# Substitutions in a minibinder against bacterial FlgN

Target sequence (FlgN): MLSYHLQSALSDLRDLIKITESDVEDIKIANHNPQFDRLKLKEEKLKSFESKKAMIDHEIASLISINPSTELTQLLNEEQHEYLAELKVELQNLRDANKRYAKLVLAVSNLYNTFLERLVPTEMQGYNRVASKDSTILKVRV

Starting binder sequence (72 residues): MLSEEMKRRLRKLLRDFTSPDMDEAKAMARKALKNDSEEDVKALIAHVRGFIDFYGREGEIQRLGRRNVLGE

Predicted structure:
Amino acid sequence: MLSYHLQSALSDLRDLIKITESDVEDIKIANHNPQFDRLKLKEEKLKSFESKKAMIDHEIASLISINPSTELTQLLNEEQHEYLAELKVELQNLRDANKRYAKLVLAVSNLYNTFLERLVPTEMQGYNRVASKDSTILKVRV
Amino acid sequence: MLSEEMKRRLRKLLRDFTSPDMDEAKAMARKALKNDSEEDVKALIAHVRGFIDFYGREGEIQRLGRRNVLGE
């Protein structure tokens, strides 16, 4: 049911926003551990929302395909239009929170990488850095 | 027993990093110097690598979220 998936997706999206906003506030005050604790839940909610978005997109595409002469606005009831409008607003809210968090994550990550490099230079800890072309530290994109 | 080079690096790190983000790492560096302890340096390295790994995963989740959720 399209309305159920819309409502369920909106719930996941609101949860993601709340988690991300908490992460932003914690990283701003160098409070790292709660962010660690929320990471698994954040991944689960992201996957859950992705699944529901795919079902919603498929159901809407099916409606359009079956009714090629009818505008989408006439294929959806008022409740469904309201849910879609809410999703649009909340997607923008998530985008904004994610953008703020990404900047702070990059800044903190750069500090920790610089600290590690000065503590254990490649020539002093060669195998960990040089042999680690495959390591996640060296594979983290700039 | 820390080498003189390691002691020098630890002291320089304590001088050069002032961000609150590094407060725990700096405390661990001070402990390593006080104890003259290679084990304490190993703990410091593991701590720093753990944070790098965590924030690396956060960056990846943000990128996938932008692509798969936000339509990038």
């Amino acid at each position: 049911m399209l309305s159920y998936h819309l409502q369920s997706a909106l719930s996941d999206l609101r949860d993601l926003i709340k988690i991300t906003e908490s992460d932003v506030e914690d990283i701003k005050i160098a409070n790292h551990n709660p962010q660690f604790d929320r990471l698994k839940l954040k991944e689960e909610k992201l996957k859950s929302f992705e699944s529901k978005k795919a079902m919603i997109d498929h159901e809407i595409a099916s409606l359009i395909s079956i009714n090629p002469s009818t505008e989408l606005t006439q294929l959806l009831n008022e409740e469904q239009h309201e849910y879609l409008a809410e999703l649009k607003v909340e997607l923008q809210n998530l985008r904004d929170a994610n953008k703020r968090y990404a900047k702070l994550v990059l800044a903190v990550s750069n500090l920790y990488n610089t600290f590690l490099e000065r503590l254990v230079p490649t020539e002093m800890q060669g195998y960990n850095r040089v042999a680690s072309k495959d390591s996640t530290i060296l594979k983290v994109r700039v | 027993m820390l080498s003189e080079e390691m002691k020098r690096r630890l002291r320089k790190l304590l001088r050069d990093f002032t961000s609150p983000d590094m407060d725990e790492a700096k405390a661990m560096a001070r402990k390593a110097l006080k104890n003259d302890s290679e084990e304490d340096v190993k703990a410091l390295i593991a701590h720093v690598r753990g944070f790098i790994d965590f924030y690396g995963r956060e960056g990846e989740i943000q990128r996938l979220g932008r692509r798969n959720v936000l339509g990038e």

The site is largely helical. At one end, all three binder helices gather around target Y112, F115, L116 and L119. The binder's long third helix continues past target L39, K42 and Y101 toward L46, L94 and N98.

Every structure and binding effect described here is computed, not measured. Each trial alters the parent sequence, meaning the best binder so far.

## Trial 1: D21H, F51M, E58Q

The D21H/F51M/E58Q variant's predicted affinity rises above that of the starting design. In helix 2, H21 reaches target I27, A30 and V108 and hydrogen-bonds to the I27 backbone. In helix 3, M51 keeps target H32 and Y112 but loses F36. Q58 trades a salt bridge with target K42 for hydrogen bonds to K42 and Y101, removing a negative charge near D23. The contributions cannot be separated, and all three substitutions are carried forward.

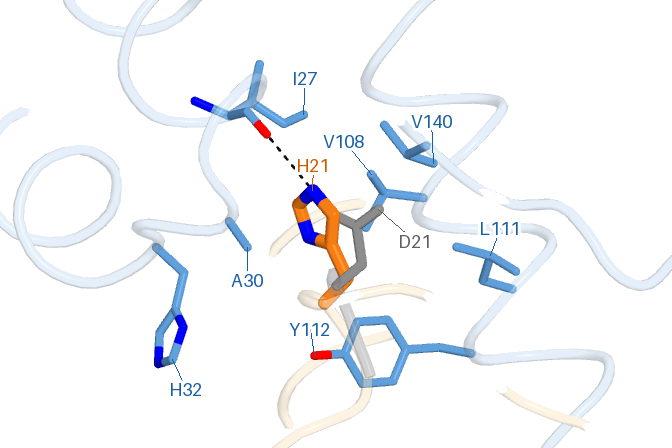
D21H near target I27, A30, H32 and V108, with the old side chain in gray, the new one in orange and target residues in blue. Dashes in these pictures mark polar contacts in a single prediction; the description keeps to bonds found in a majority of the models.

## Trial 2: M51R, Q58E, Q62E

With M51R, Q58E and Q62E, predicted binding stays put. R51 hydrogen-bonds to target H32 and Y112. E58 regains the salt bridge to target K42, along with the like charge near D23, while E62 loses a hydrogen bond to the target N98 backbone. Gains and costs may cancel, and the parent sequence stands.

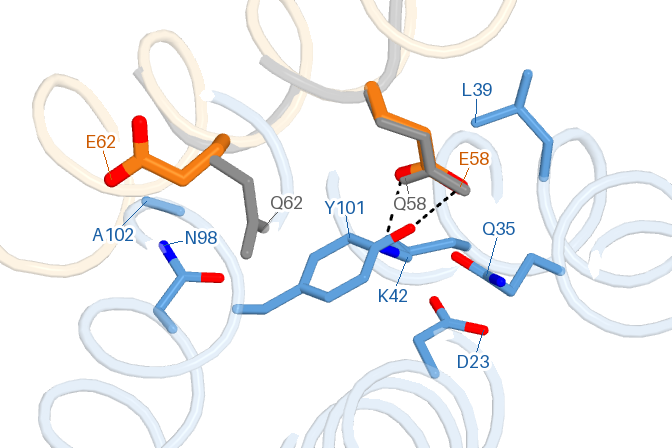
Q58E and Q62E near target D23, K42, N98 and Y101.

## Trial 3: A25E

Following A25E, modelled affinity is maintained relative to the parent sequence. The helix 2 glutamate keeps alanine's contact with target F115 and hydrogen-bonds to Y112. Binder H21, however, loses its bonds to target I27 and Y112, which may offset the gain. A25 stays.

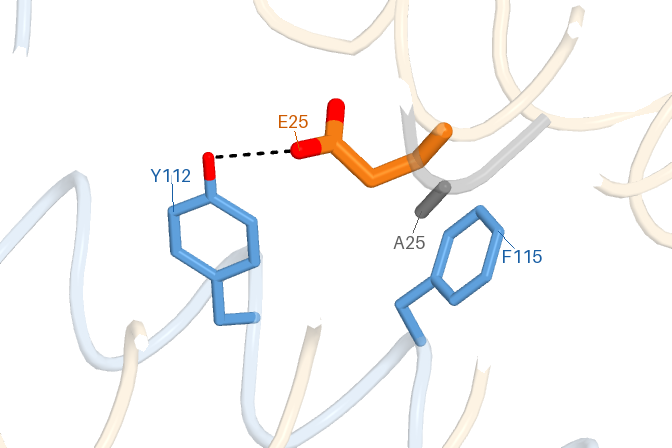
A25E beside target Y112 and F115.

## Trial 4: M6R

The M6R variant's predicted affinity stays level with the parent's. In helix 1, nonpolar contact with target L119 gives way to a hydrogen bond with its backbone, apparently an even exchange. M6 is retained.

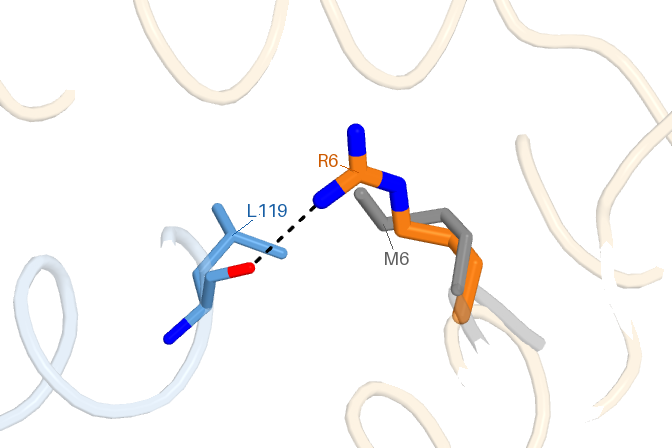
M6R beside target L119.

## Trial 5: D16H, F54Y, L70Y

For D16H, F54Y and L70Y together, computed binding holds steady. H16 gives up the salt bridge to target R118. Y54 bonds to the backbone of target Q35 and F36 but leaves L39, and Y70 exchanges target L91 for a hydrogen bond to N98. The new bonds bring no net benefit, and none of the substitutions is kept.

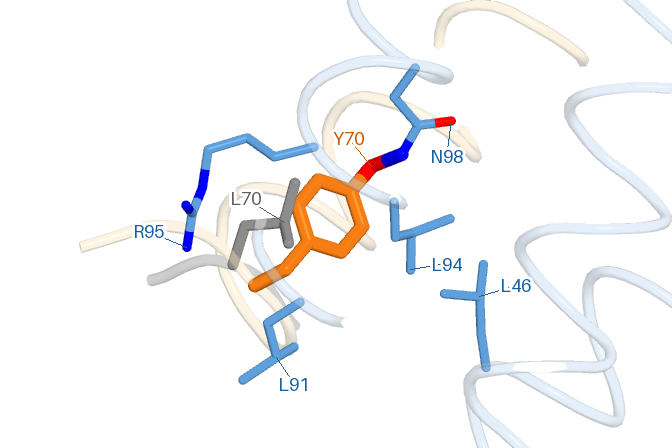
L70Y among target L91, L94, R95 and N98.

## Trial 6: I45L, Q58F, L70W

Predicted affinity following I45L, Q58F and L70W decreases relative to the parent sequence. L45 loses target V120, and F58 cannot hydrogen-bond to target K42 or Y101. W70 leaves target L91, L94 and R95 for a patch around K53, I56 and L84, perhaps because the indole is too bulky for leucine's place. The set is discarded.

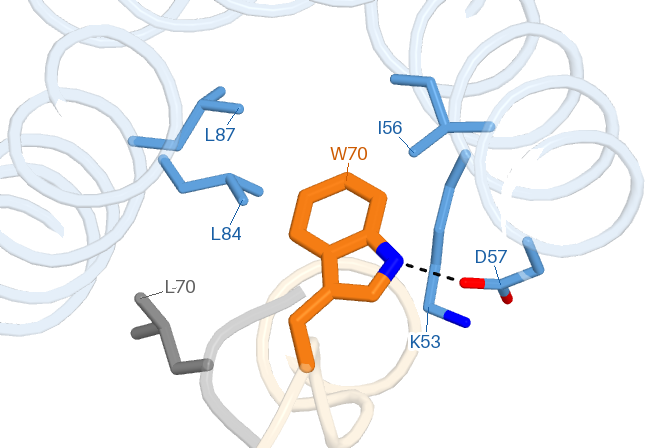
L70W near target K53, I56, D57, L84 and L87, with the old binder overlaid on the new pose.

## Trial 7: R9Q, D16G, R57N

The R9Q/D16G/R57N variant's affinity is predicted to sink below the parent's. Q9 loses arginine's contacts with target P121 and the L119 backbone, G16 has no stable partner, and N57 only grazes target L39. The binder also shifts position, possibly because the shorter side chains anchor it less well. The parent sequence remains.

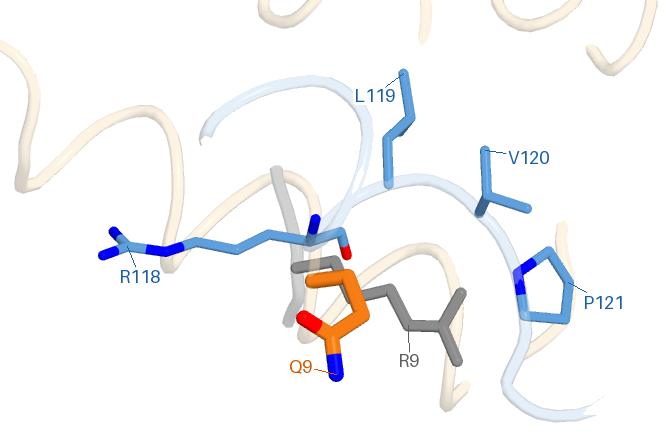
R9Q near target R118, L119, V120 and P121.

## Trial 8: F17Y

With F17Y, expected binding is unchanged. This loop residue stays against target F115, reaches L111, and hydrogen-bonds to T114 and the F115 backbone. Such bonds may only repay the cost of taking the hydroxyl out of water. F17 is kept.

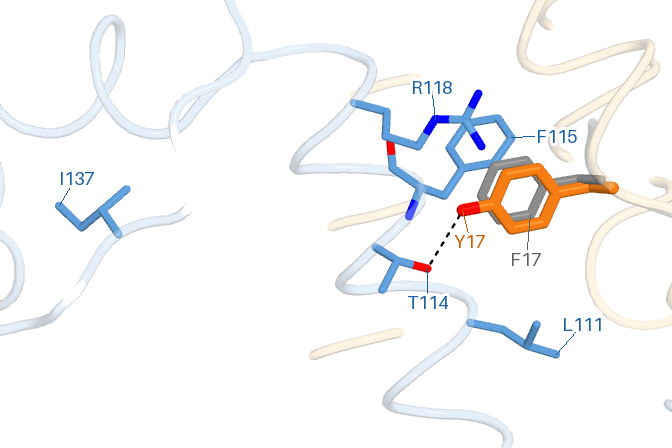
F17Y near target L111, T114 and F115.

## Trial 9: P20F

Following P20F, predicted affinity is maintained. Proline in helix 2 hardly reaches target A30, whereas phenylalanine lies against K28, I29 and A30. The added contact may be too peripheral to matter, and P20 stays.

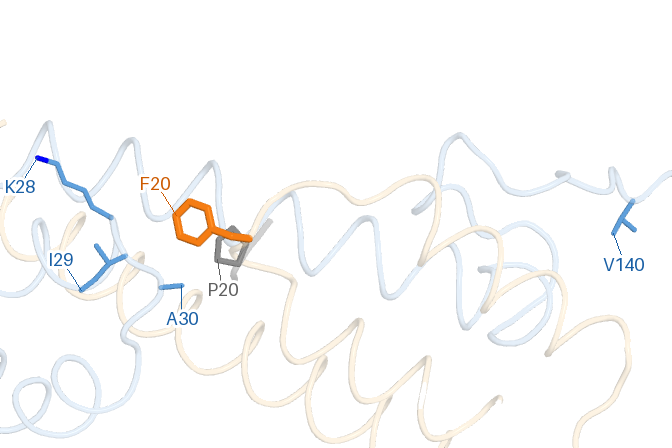
P20F beside target K28, I29 and A30.

## Trial 10: D16K

The D16K variant's modelled affinity stays level with the parent's, although a salt bridge to target R118 becomes a pairing of like charges. This suggests that the helix 1 bridge contributes little, perhaps because water screens it. D16 is retained.

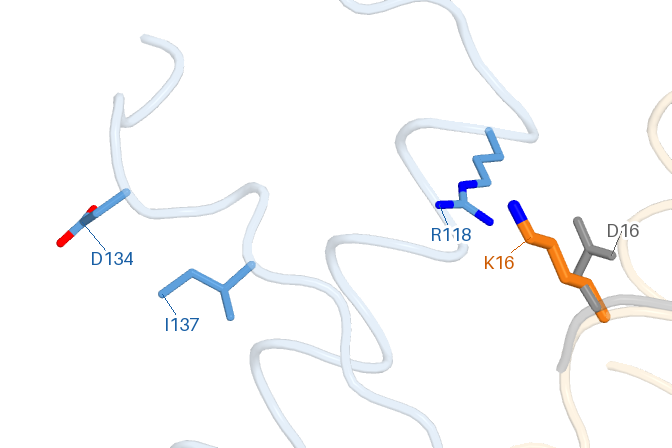
D16K near target R118, D134 and I137.

## Trial 11: F17V, A25N, Y55H

With F17V, A25N and Y55H, predicted binding goes down. V17 largely withdraws from target T114 and F115, while N25 still meets F115. In helix 3, H55 gains target S109 and Y112 but loses I27 and the hydrogen bond to Q35. Shrinking either aromatic residue could be responsible, and the set is dropped.

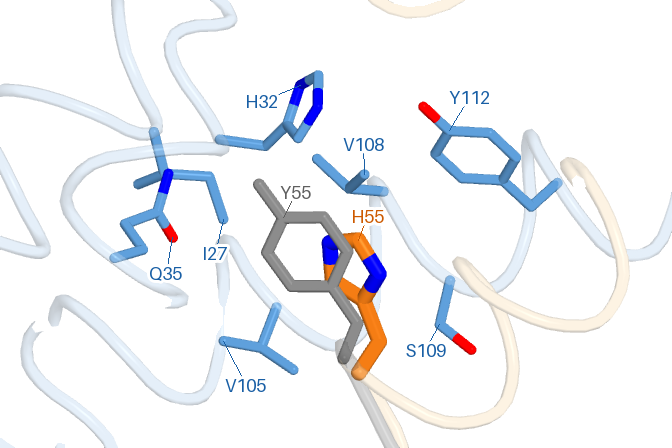
Y55H among target I27, Q35, V105, V108, S109 and Y112.

## Trial 12: L13F, Y55R, I61Q

Computed affinity following L13F, Y55R and I61Q decreases sharply from that of the parent sequence. Leucine at binder position 13 spans target F115, R118 and L119, but phenylalanine meets only F115. R55 keeps tyrosine's partners while placing a charge beside nonpolar target I27, V105 and V108. Q61 trades packing along target L39, K42 and E43 for a bond to the L39 backbone. Each could contribute, and none is kept.

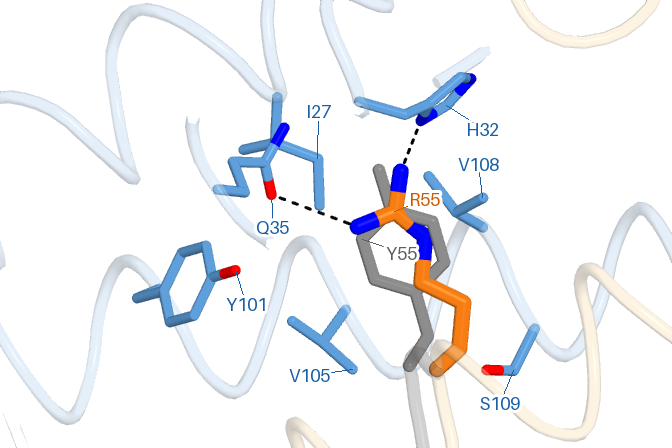
Y55R among target I27, Q35, V105 and V108.

## Trial 13: L13F, R57Y, R66K

The L13F/R57Y/R66K variant's predicted affinity falls below the parent's. Y57 keeps target L39 and hydrogen-bonds to E43, while position 66 remains marginal to the interface. F13 again loses target R118 and L119, making poor fit of the ring a plausible but unisolated cause. The parent sequence stands.

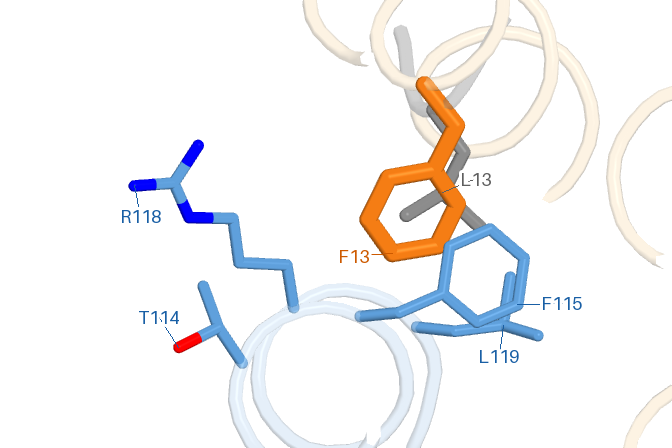
L13F near target F115, R118 and L119.

## Trial 14: G65I

With G65I, predicted binding goes up. Glycine in helix 3 scarcely reaches target L46, whereas isoleucine fits against L46, L94 and N98, and neighbouring binder L64 now meets L46 too. The side chain probably fills a vacant, largely nonpolar space, and replacing glycine may also steady the helix. G65I is carried forward.

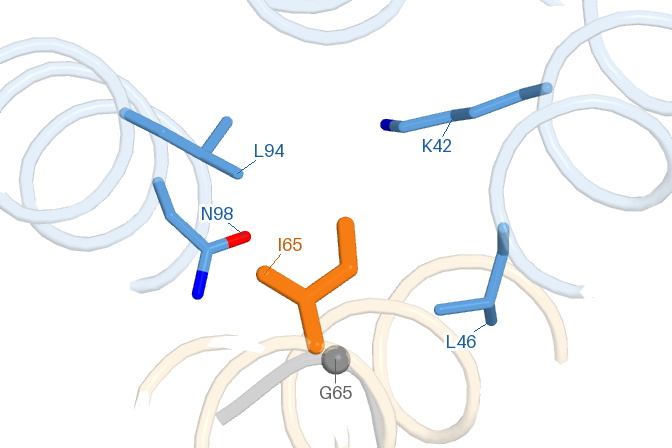
G65I among target K42, L46, L94 and N98.

## Trial 15: Q58I, G59F, V69N

Following Q58I, G59F and V69N, modelled affinity decreases relative to the new parent sequence. I58 gains target F36 and L39 but forfeits the hydrogen bonds to K42 and Y101. F59 finds no lasting partner, and N69 loses valine's contact with target F49. The new packing seemingly fails to cover these losses, and the set is discarded.

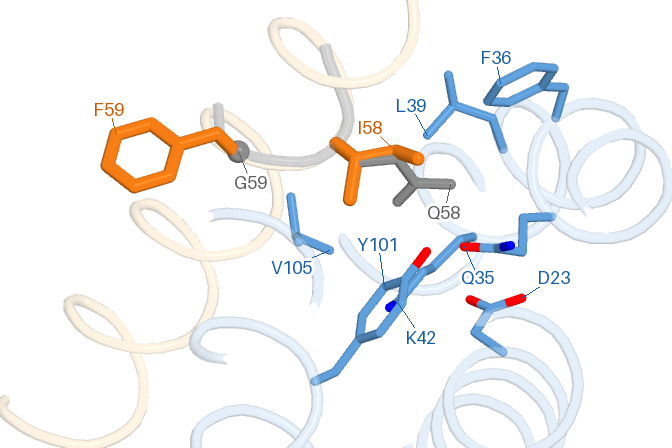
Q58I and G59F near target F36, L39, K42, Y101 and V105.

## Trial 16: F17Y, P20L, R49L

The F17Y/P20L/R49L variant's predicted affinity stays level with the parent's. Y17 again hydrogen-bonds to target T114, L20 reaches target I29 and A30, and L49 mostly loses target L116. Added contacts at positions 17 and 20 once more bring no net gain, and the parent sequence is unchanged.

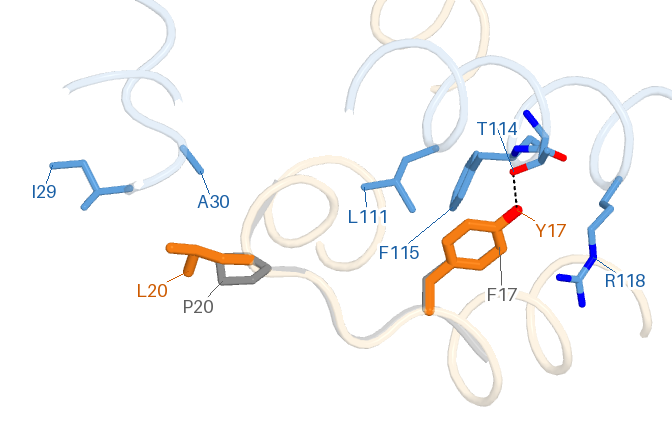
F17Y and P20L near target I29, A30, T114 and F115.

## Trial 17: Q58E, Q62N, L64R

With Q58E, Q62N and L64R, predicted binding goes up. E58 forms a salt bridge with target K42 and keeps the Y101 hydrogen bond, despite nearby D23. N62 preserves a backbone hydrogen bond to target N98. R64 maintains contact with target L46 and adds a salt bridge to E50, while binder R57 pairs with target E43. Better charge matching along helix 3 is a plausible reason, though no substitution is isolated. All three are carried forward.

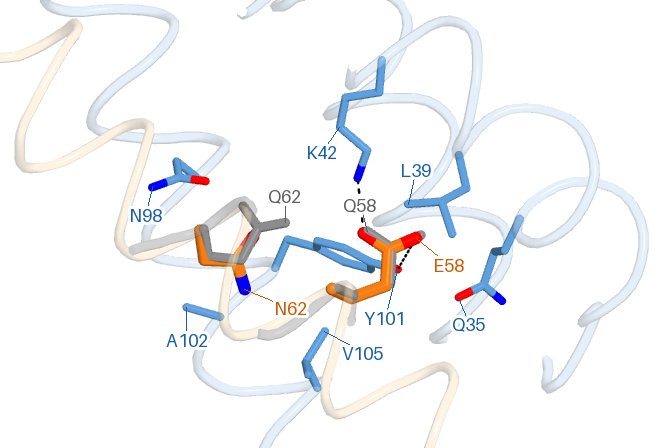
Q58E and Q62N near target K42, N98, Y101 and A102.

## Trial 18: I61V, I65N, V69E

Expected affinity following I61V, I65N and V69E decreases steeply against the parent sequence. V61 retains isoleucine's partners, but N65 loses target L94 and N98, and E69 leaves target F49 for R95 and N98. Putting polar groups in place of these two nonpolar contacts is the likely cost. The set is rejected.

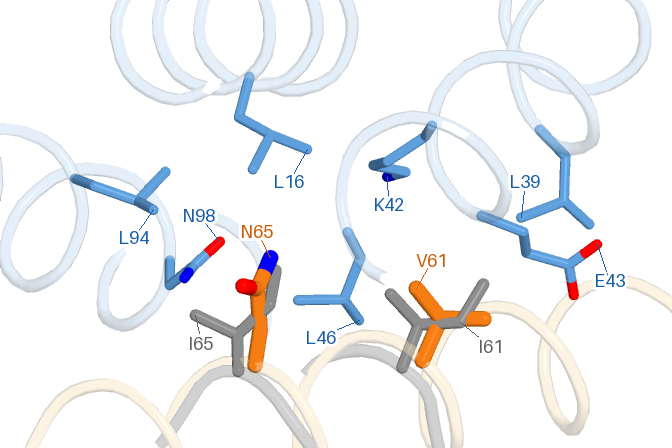
I61V and I65N near target L39, K42, E43, L46, L94 and N98.

## Trial 19: P20I, E58F, I65Q

The P20I/E58F/I65Q variant's predicted affinity sinks far below the parent's. I20 meets target I29 and A30, as leucine did without apparent harm. F58 loses the polar links to target K42 and Y101. Q65 hydrogen-bonds to target N98 but puts an amide against L46 and L94. Positions 58 and 65 are the likelier causes, and nothing is kept.

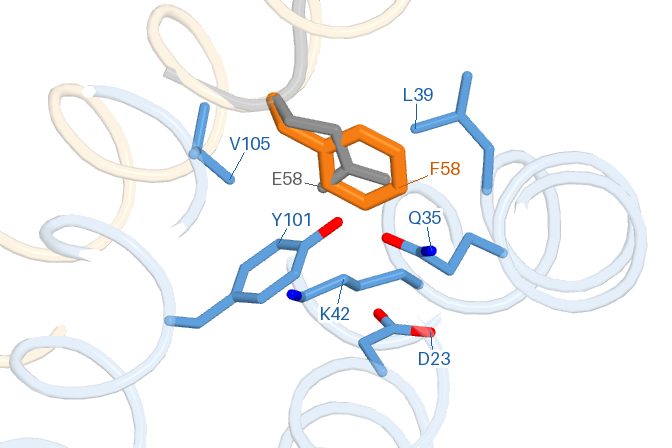
E58F near target Q35, L39, K42 and Y101.

## The final design

The best design comes from trial 17 and is predicted to bind far better than the start, with a confidently modelled interface. It carries D21H, F51M, Q62N, L64R and G65I, with position 58 back at glutamate.

Final binder sequence: MLSEEMKRRLRKLLRDFTSPHMDEAKAMARKALKNDSEEDVKALIAHVRGMIDFYGREGEINRRIRRNVLGE

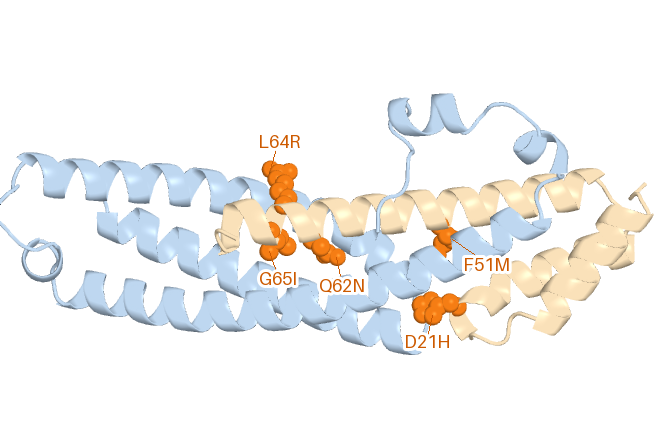
The final complex, with the target in pale blue, the binder in pale orange and side chains that differ from the start as orange spheres.

## What the predictions favor against FlgN

The predictions favor nonpolar cover at both ends of the site. Binder L13, F17, M22, L44, V48 and I52 cover the region of target Y112, F115, L116 and L119. At the other end, I65 fits against target L46 and L94, giving the only predicted gain traced to a single substitution, with I61, V69 and L70 nearby.

Between these ends, the preferred side chains combine packing with polar pairing: binder H21 at target I27 and H32, Y55 at target Q35 and V108, glutamate or glutamine at position 58 for target K42 and Y101, and R57 and R64 opposite target E43 and E50.

Substitutions to avoid include nonpolar residues at binder position 58, polar ones at 61, 65 or 69, phenylalanine at 13, tryptophan at 70 and replacements of Y55, although each was tested only in combination. Single substitutions at binder positions 6, 16, 17, 20 and 25 leave predicted binding about the same, so an extra hydrogen bond or peripheral contact is not enough reason to make a change.